Design review of a minibinder against a RusA-like protein

The target is a RusA-like protein from Dehalococcoides, possibly a single domain of it.

Target sequence: MKIKSTIYMHPVAKGRPRLGQHRTYTPVDTVRAENYIKYTLAQEFHEPPFGKDDALKLTVTFYRQRPASTPKRVTQPITRPDIDNYLKLLCDACNGVLWHDDSQITTMHIFKRYGTPCIELTVEEDYDGNA

Starting binder sequence: MLEFELGGYRITIFLDKGDPYVNISANPELPLDDKTKEKIAKKIIEAYKELGYEAVVAFTFIE

A model of the two together, with the target as the first chain:
Amino acid sequence: MKIKSTIYMHPVAKGRPRLGQHRTYTPVDTVRAENYIKYTLAQEFHEPPFGKDDALKLTVTFYRQRPASTPKRVTQPITRPDIDNYLKLLCDACNGVLWHDDSQITTMHIFKRYGTPCIELTVEEDYDGNA
Amino acid sequence: MLEFELGGYRITIFLDKGDPYVNISANPELPLDDKTKEKIAKKIIEAYKELGYEAVVAFTFIE
């Protein structure tokens, strides 16, 4: 079984920087972004589709809008937010939805890219550990 | 929560704190390419923005 989802939203990272003394009013805060992902996926999955003893492979790409000011030679996003903080928010959102706990993930392929803002993920049983 | 079918796809819409979540369950017999998914998501997001909402659109399927 393989689950694929494309969630059209700006990716949000755990622990995003503040702008001065005020929160930004344009991007979704971390709690709201986590809830967007969780509730969107929960419409499809009323209980985790994988068993608690299943080893899982996660493949995910976080797409960001390329800023107009970015030099042409920079073809991938090399600025904050960090890819591990994007992943942390996604895994927290998917706990109890796509899997019982993210401790079940034994292989990850994670990408940070420019493109139409979205999160593109695939989850499947991990057979890479089987020789 | 509003749930309906359109062209063989199941569409679920609900509100959280005034913003709609739109989930589209893909039909594996009627696959959508990335350009079509993006076009549909953009139209839905733009339609809700004209009504004063910020919408999230997702496409999810099981193989």

Binding was never measured; every structure and effect described here is a computed prediction.

The first variant combined V57I and T60P in the binder's fourth strand. Val57 had paired backbone to backbone with target Tyr8, while Thr60 had hydrogen-bonded to target Ser5 and rested against Glu44 and Phe45. With these changes, the binder was predicted to bind much worse, and the parent sequence was kept. No reliable pose emerged. Proline lacks an amide hydrogen and could have distorted the pairing strand, though Ile57 may also have contributed.

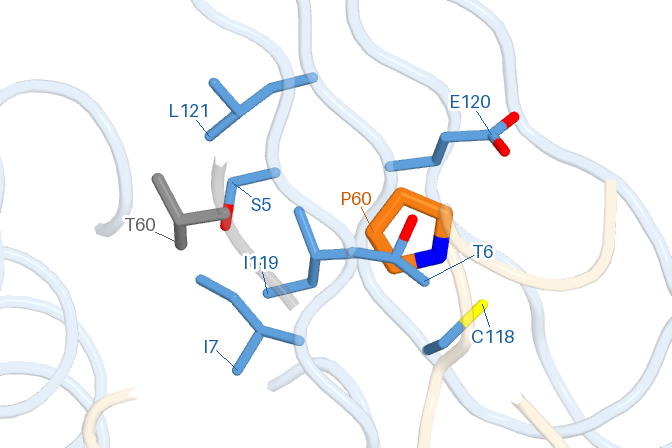
T60P laid onto the parent's pose near target Ser5, Thr6 and Ile7, with the old side chain gray, the new one orange and target residues blue. In every panel, a dashed line is a polar contact in that particular model; the description keeps to bonds found in a majority of the models.

E38R and A41G altered the binder's helix, where Glu38 had hydrogen-bonded to target Tyr8 and Thr116, and Ala41 had lain against Tyr8. In this variant, the modelled interaction was greatly weakened, and both changes were dropped. The binder could not be placed with confidence. Reversing a charge may have upset the hydrogen bonds, and glycine may have loosened the helix.

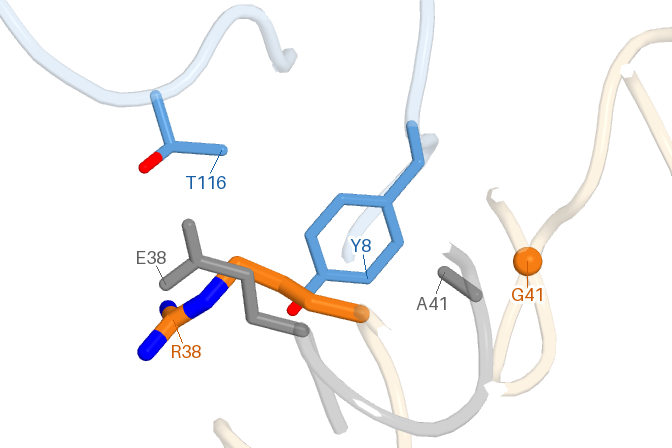
E38R and A41G beside target Tyr8 and Thr116.

Next came A41K and E54I, replacing the binder alanine against target Tyr8 and a loop glutamate that only grazed target Tyr36. After these changes, the predicted affinity was lower, so the parent sequence stayed. The pose was uncertain. Lysine may have been too long for the space beside Tyr8, but its effect could not be separated from that of Ile54.

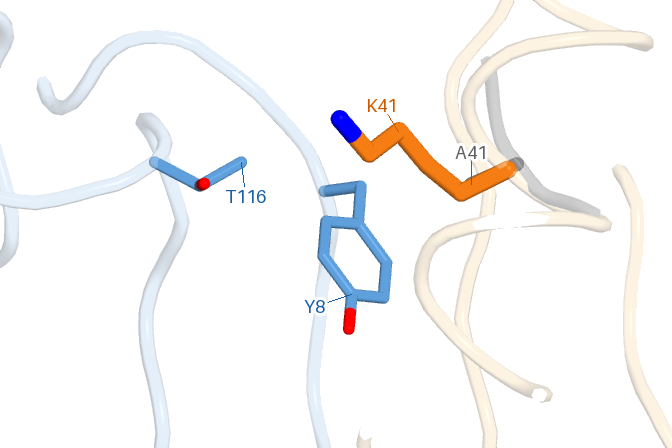
A41K beside target Tyr8 and Thr116.

D16G and E63R followed. Binder Asp16 had brushed target Tyr39, and the terminal Glu63 had formed a salt bridge and backbone pairing with target Lys2. The model left the interface about as strong as before, and neither change was adopted. Gly16 made no lasting contact, and Arg63 retained only the backbone pairing. Binder Phe14 also lost its packing on target Tyr39, and Glu38 its backbone hydrogen bond to Tyr8. The terminal salt bridge seemed dispensable, perhaps because it was exposed to water.

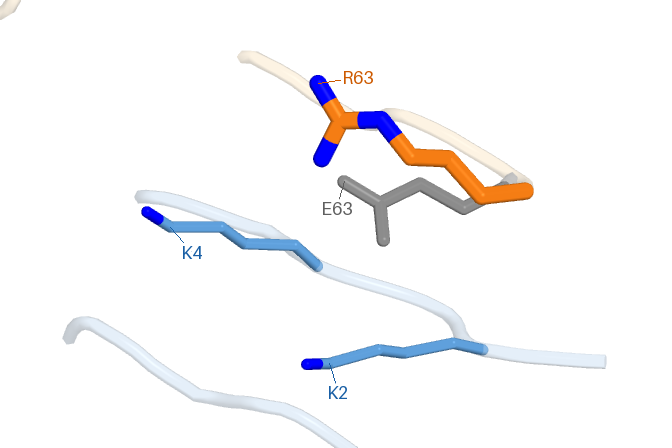
E63R beside target Lys2 and Lys4.

N23H and F61Y changed the binder's third and fourth strands. Asn23 had touched target Gln43, and Phe61 had both paired with and leaned on target Lys4. With this pair, the binder was expected to bind better, and the variant became the parent sequence. His23 lay across Thr40, Gln43 and Glu44 of the target helix, while Tyr61 kept only the backbone pairing. Broader coverage by histidine was a plausible reason, although neither change was tested alone.

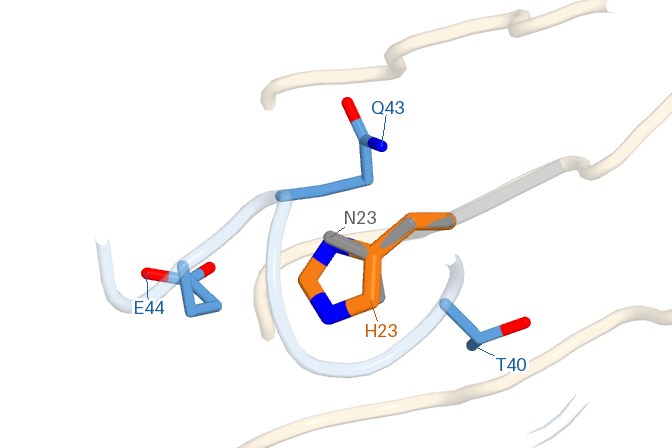
N23H beside target Thr40, Gln43 and Glu44.

A41V and E63K replaced the binder residues touching target Tyr8 and Lys2, respectively. In this variant, the computed interaction was far weaker, and it was set aside. No dependable pose was found. Since a positive charge at position 63 had been tolerated earlier, suspicion fell on valine, whose branched side chain suits helices poorly and could have crowded Tyr8.

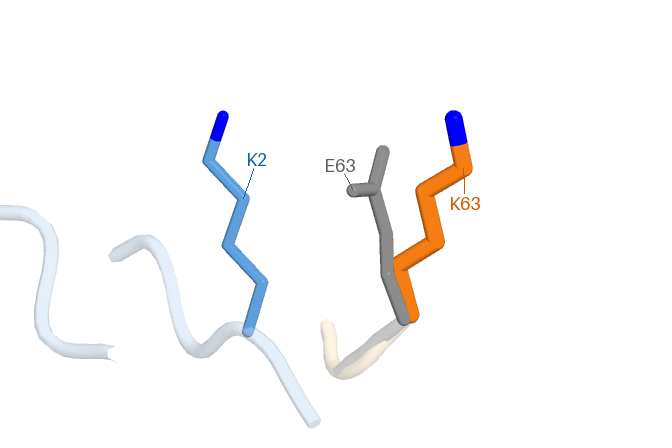
E63K beside target Lys2.

R10F and E38L exchanged charged binder residues for hydrophobic ones. Arg10 had formed a salt bridge with target Glu44, and Glu38 had hydrogen-bonded to target Tyr8 and Thr116. Afterwards, the predicted affinity was lower, and the parent sequence was retained. Phe10 found no stable partner, and Leu38 touched Tyr8 and Thr116 without hydrogen bonding. Binder Lys37 gained a hydrogen bond to target Thr6, but this apparently did not offset the polar interactions lost.

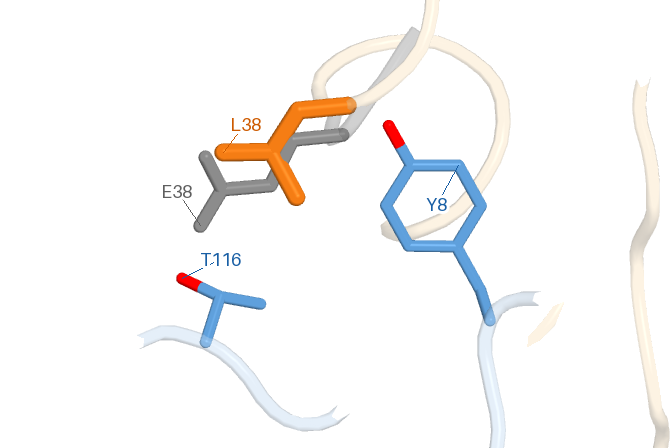
E38L beside target Tyr8 and Thr116.

A58F and E63G both fell in the binder's fourth strand, where Ala58 had sat against target Ile7 and Thr40, and Glu63 against target Lys2. According to the model, they weakened the interface, and neither was kept. Phe58 reached further, to target Ile37 and Leu41, while Gly63 preserved the backbone pairing. However, binder Thr12 and His23 lost target Gln43, and Thr60 lost Glu44. Binder Lys37 bonded to target Thr6 but approached the like-charged Lys4. The ring may have wedged the binder's sheet away from the target helix, though glycine could share the blame.

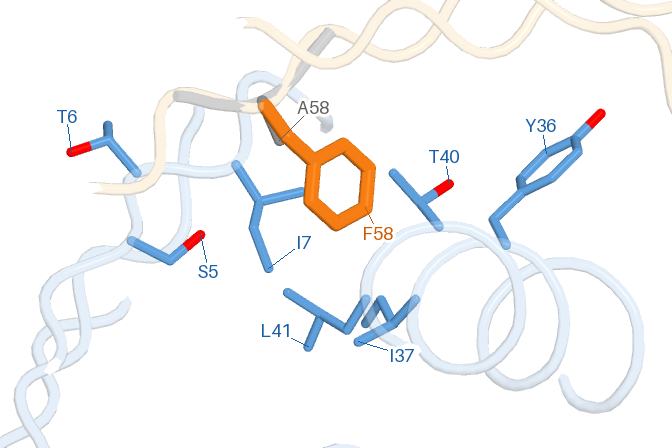
A58F among target Ile7, Ile37, Thr40 and Leu41.

S25L and V57K replaced a binder serine hydrogen-bonded to target Glu44 and the valine paired with target Tyr8. With these in place, predicted binding was much worse, and the parent sequence stood. The complex had no trustworthy pose. Leucine could not supply the serine's hydrogen bond, and lysine may have put a charge where the binder needed hydrophobic packing.

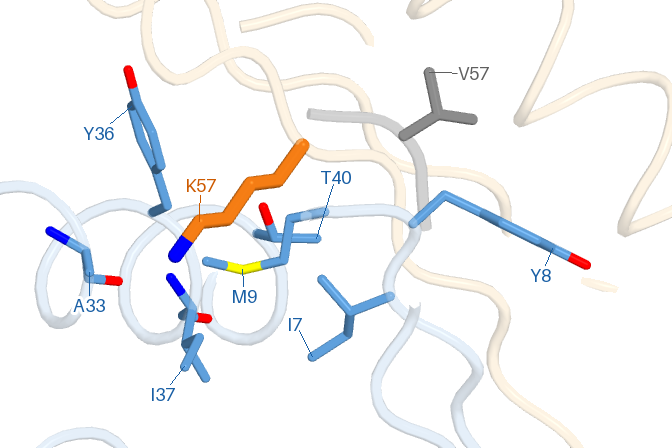
V57K laid onto the parent's pose near target Ile7, Tyr8 and Met9.

Y21R was then combined with A41K. Binder Tyr21 had rested on target Tyr36, and Ala41 on target Tyr8. In this variant, the modelled interaction was sharply weakened, and it was discarded. The binder's position was unresolved. Besides possible crowding by Lys41, arginine removed an aromatic contact and may have been repelled by the nearby target Arg32.

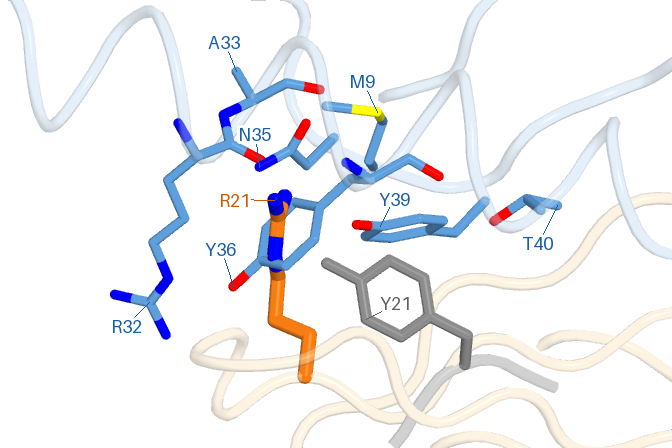
Y21R laid onto the parent's pose near target Arg32, Asn35, Tyr36 and Tyr39.

H23I and N27Q came next. Binder His23 had covered target Thr40, Gln43 and Glu44, whereas Asn27, in a loop, had no consistent partner. After these changes, the predicted affinity was higher, and both entered the parent sequence. Ile23 settled against target Tyr39 and Thr40, and Gln27 just reached Glu44. Binder Thr12 and Lys37 gained hydrogen bonds to target Gln43 and Thr6, and Glu63 regained its salt bridge with Lys2. Meanwhile, binder Phe14, Asp19 and Phe59 lost contacts with target Gln43, Tyr36 and Ser5, respectively. Isoleucine favors strands and may have suited the aromatic helix face, but the credit belonged to the pair.

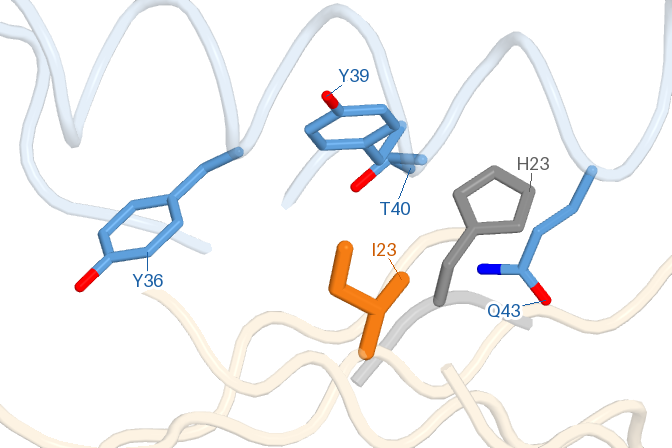
H23I near target Tyr36, Tyr39, Thr40 and Gln43, with the earlier binder laid onto the variant's pose.

A41S and E63R revisited the binder alanine against target Tyr8 and the glutamate bridging to target Lys2. The model indicated a far weaker interface, so neither change went forward. It gave no convincing pose. Arg63 had been tolerated in an earlier background, which pointed tentatively to Ser41. Together with the other replacements there, this suggested a need for a small, nonpolar, helix-favoring residue.

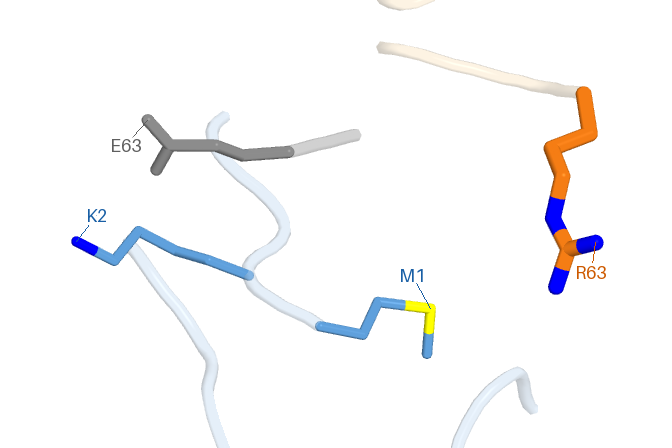
E63R laid onto the parent's pose near target Met1 and Lys2.

A55M and V57I enlarged binder residues near target Tyr8, which Ala55 had lightly touched and Val57 had paired with. With both present, the binder was predicted to bind far worse, and the parent sequence remained. No clear pose resulted. Every variant replacing Val57 had fared badly, hinting at a tight fit, but each had carried a second change.

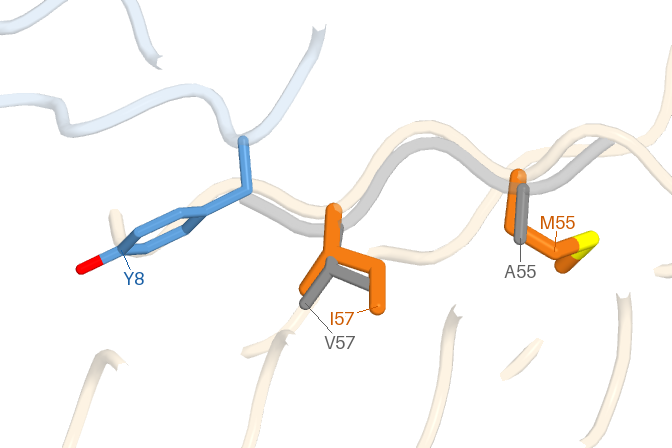
V57I and A55M beside target Tyr8.

F14Y alone added a hydroxyl to the binder ring that lay against target Tyr39. In this variant, the computed interaction was preserved at about the same strength, and the change was not taken up. Tyr14 had no persistent target contact, suggesting that direct packing on Tyr39 from this position mattered little.

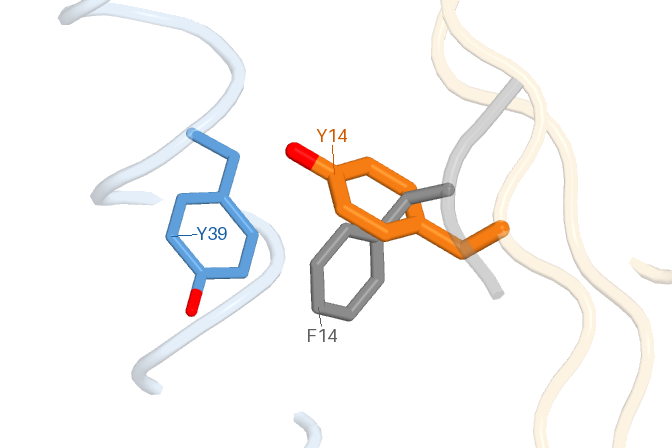
F14Y beside target Tyr39.

F14M and F59R replaced the binder ring on target Tyr39 and another that rested on target Tyr8 while its backbone paired with Thr6. After these changes, the expected affinity was much lower, and both were dropped. The pose could not be established. Arginine may have disrupted hydrophobic packing around Tyr8, and losing the ring at position 14 could also have been costly.

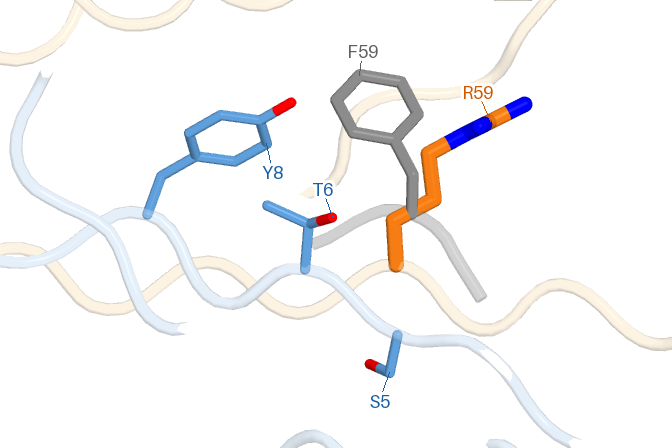
F59R beside target Ser5, Thr6 and Tyr8.

E54D shortened a binder loop residue that, in the current parent sequence, formed a salt bridge with target Arg32 and a hydrogen bond with Tyr36. The model showed a greatly strengthened interface, and this variant became the parent sequence. Asp54 gave up the salt bridge and made a backbone hydrogen bond with Tyr36. New hydrogen bonds linked binder Asp16, Pro20 and Tyr21 to target Tyr39, Arg32 and Asn35, respectively. The shorter side chain may have freed Arg32 and let the binder's sheet settle along the helix.

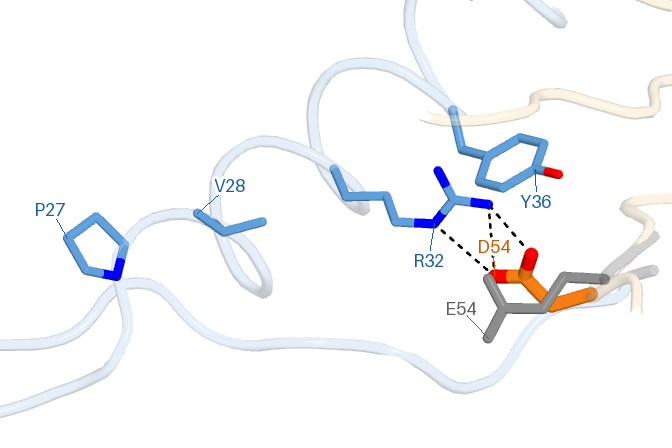
E54D near target Pro27, Val28, Arg32 and Tyr36.

F14L put an aliphatic side chain in place of the binder ring against target Tyr39. With leucine there, predicted binding was much worse, and the parent sequence was kept. Leu14 still touched Tyr39, but binder Asp16 lost its bond to that residue, and Pro20 and Tyr21 lost their contacts with target Arg32. Binder Asp19 bridged to Arg32 instead, and Asp54 gained a hydrogen bond to Tyr36. Since tyrosine had been tolerated earlier without steadily touching the target, a ring here may have served mainly to support the neighboring binder residues.

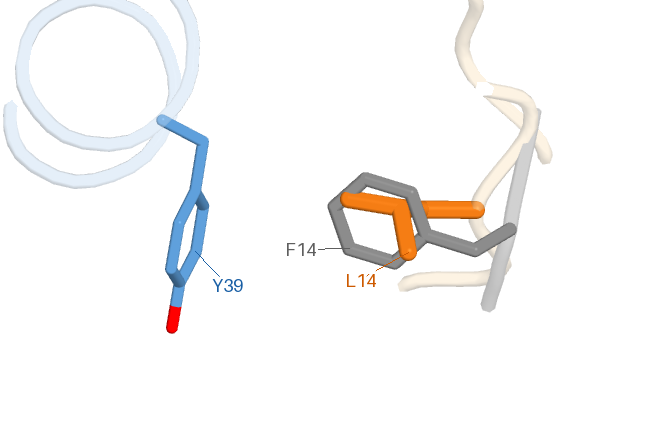
F14L beside target Tyr39.

The best design overall was the E54D variant, which differed from the start by N23I, N27Q, E54D and F61Y. It had a confidently modelled interface and was predicted to bind far better than the starting binder.

Final binder sequence: MLEFELGGYRITIFLDKGDPYVIISAQPELPLDDKTKEKIAKKIIEAYKELGYDAVVAFTYIE

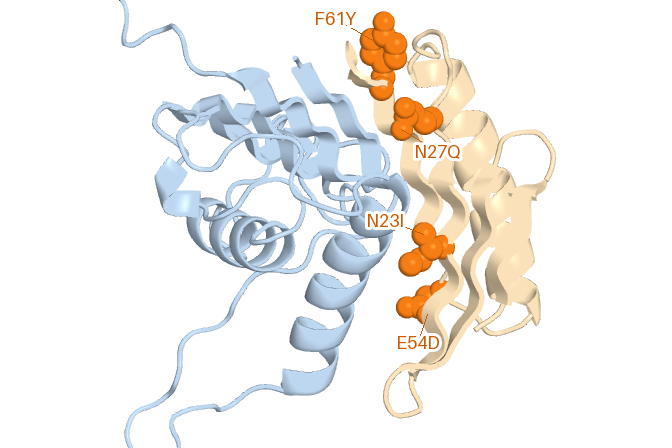
The whole final complex, with the target pale blue, the binder pale orange and side chains differing from the start as orange spheres.

The predictions favored an unbroken binder strand whose positions 57, 59, 61 and 63 paired with target Tyr8, Thr6, Lys4 and Lys2. Along it, they favored Val57, a small Ala58, an aromatic Phe59 and a hydrogen-bonding Thr60, while the side chain at 63 seemed more forgiving. Around target Tyr8, the binder helix did best with alanine at 41 and a glutamate at 38 that also bonded to target Thr116. These preferences came from paired changes and remained inferences.

Against the target helix from Arg32 to Glu44, the predictions favored an aromatic Tyr21 and a hydrophobic Ile23 on target Tyr36 and Tyr39, with polar Arg10, Thr12, Ser25 and Gln27 meeting target Gln43 and Glu44. Single changes gave the firmest guidance: aspartate over glutamate at binder position 54, and an aromatic ring over leucine at 14. The predictions argued against proline in the pairing strand, extra bulk at 57 or 58, any tested replacement of Ala41, positive charges at 21, 57 or 59, and hydrophobic substitutes for the polar residues facing target Glu44 and Thr116.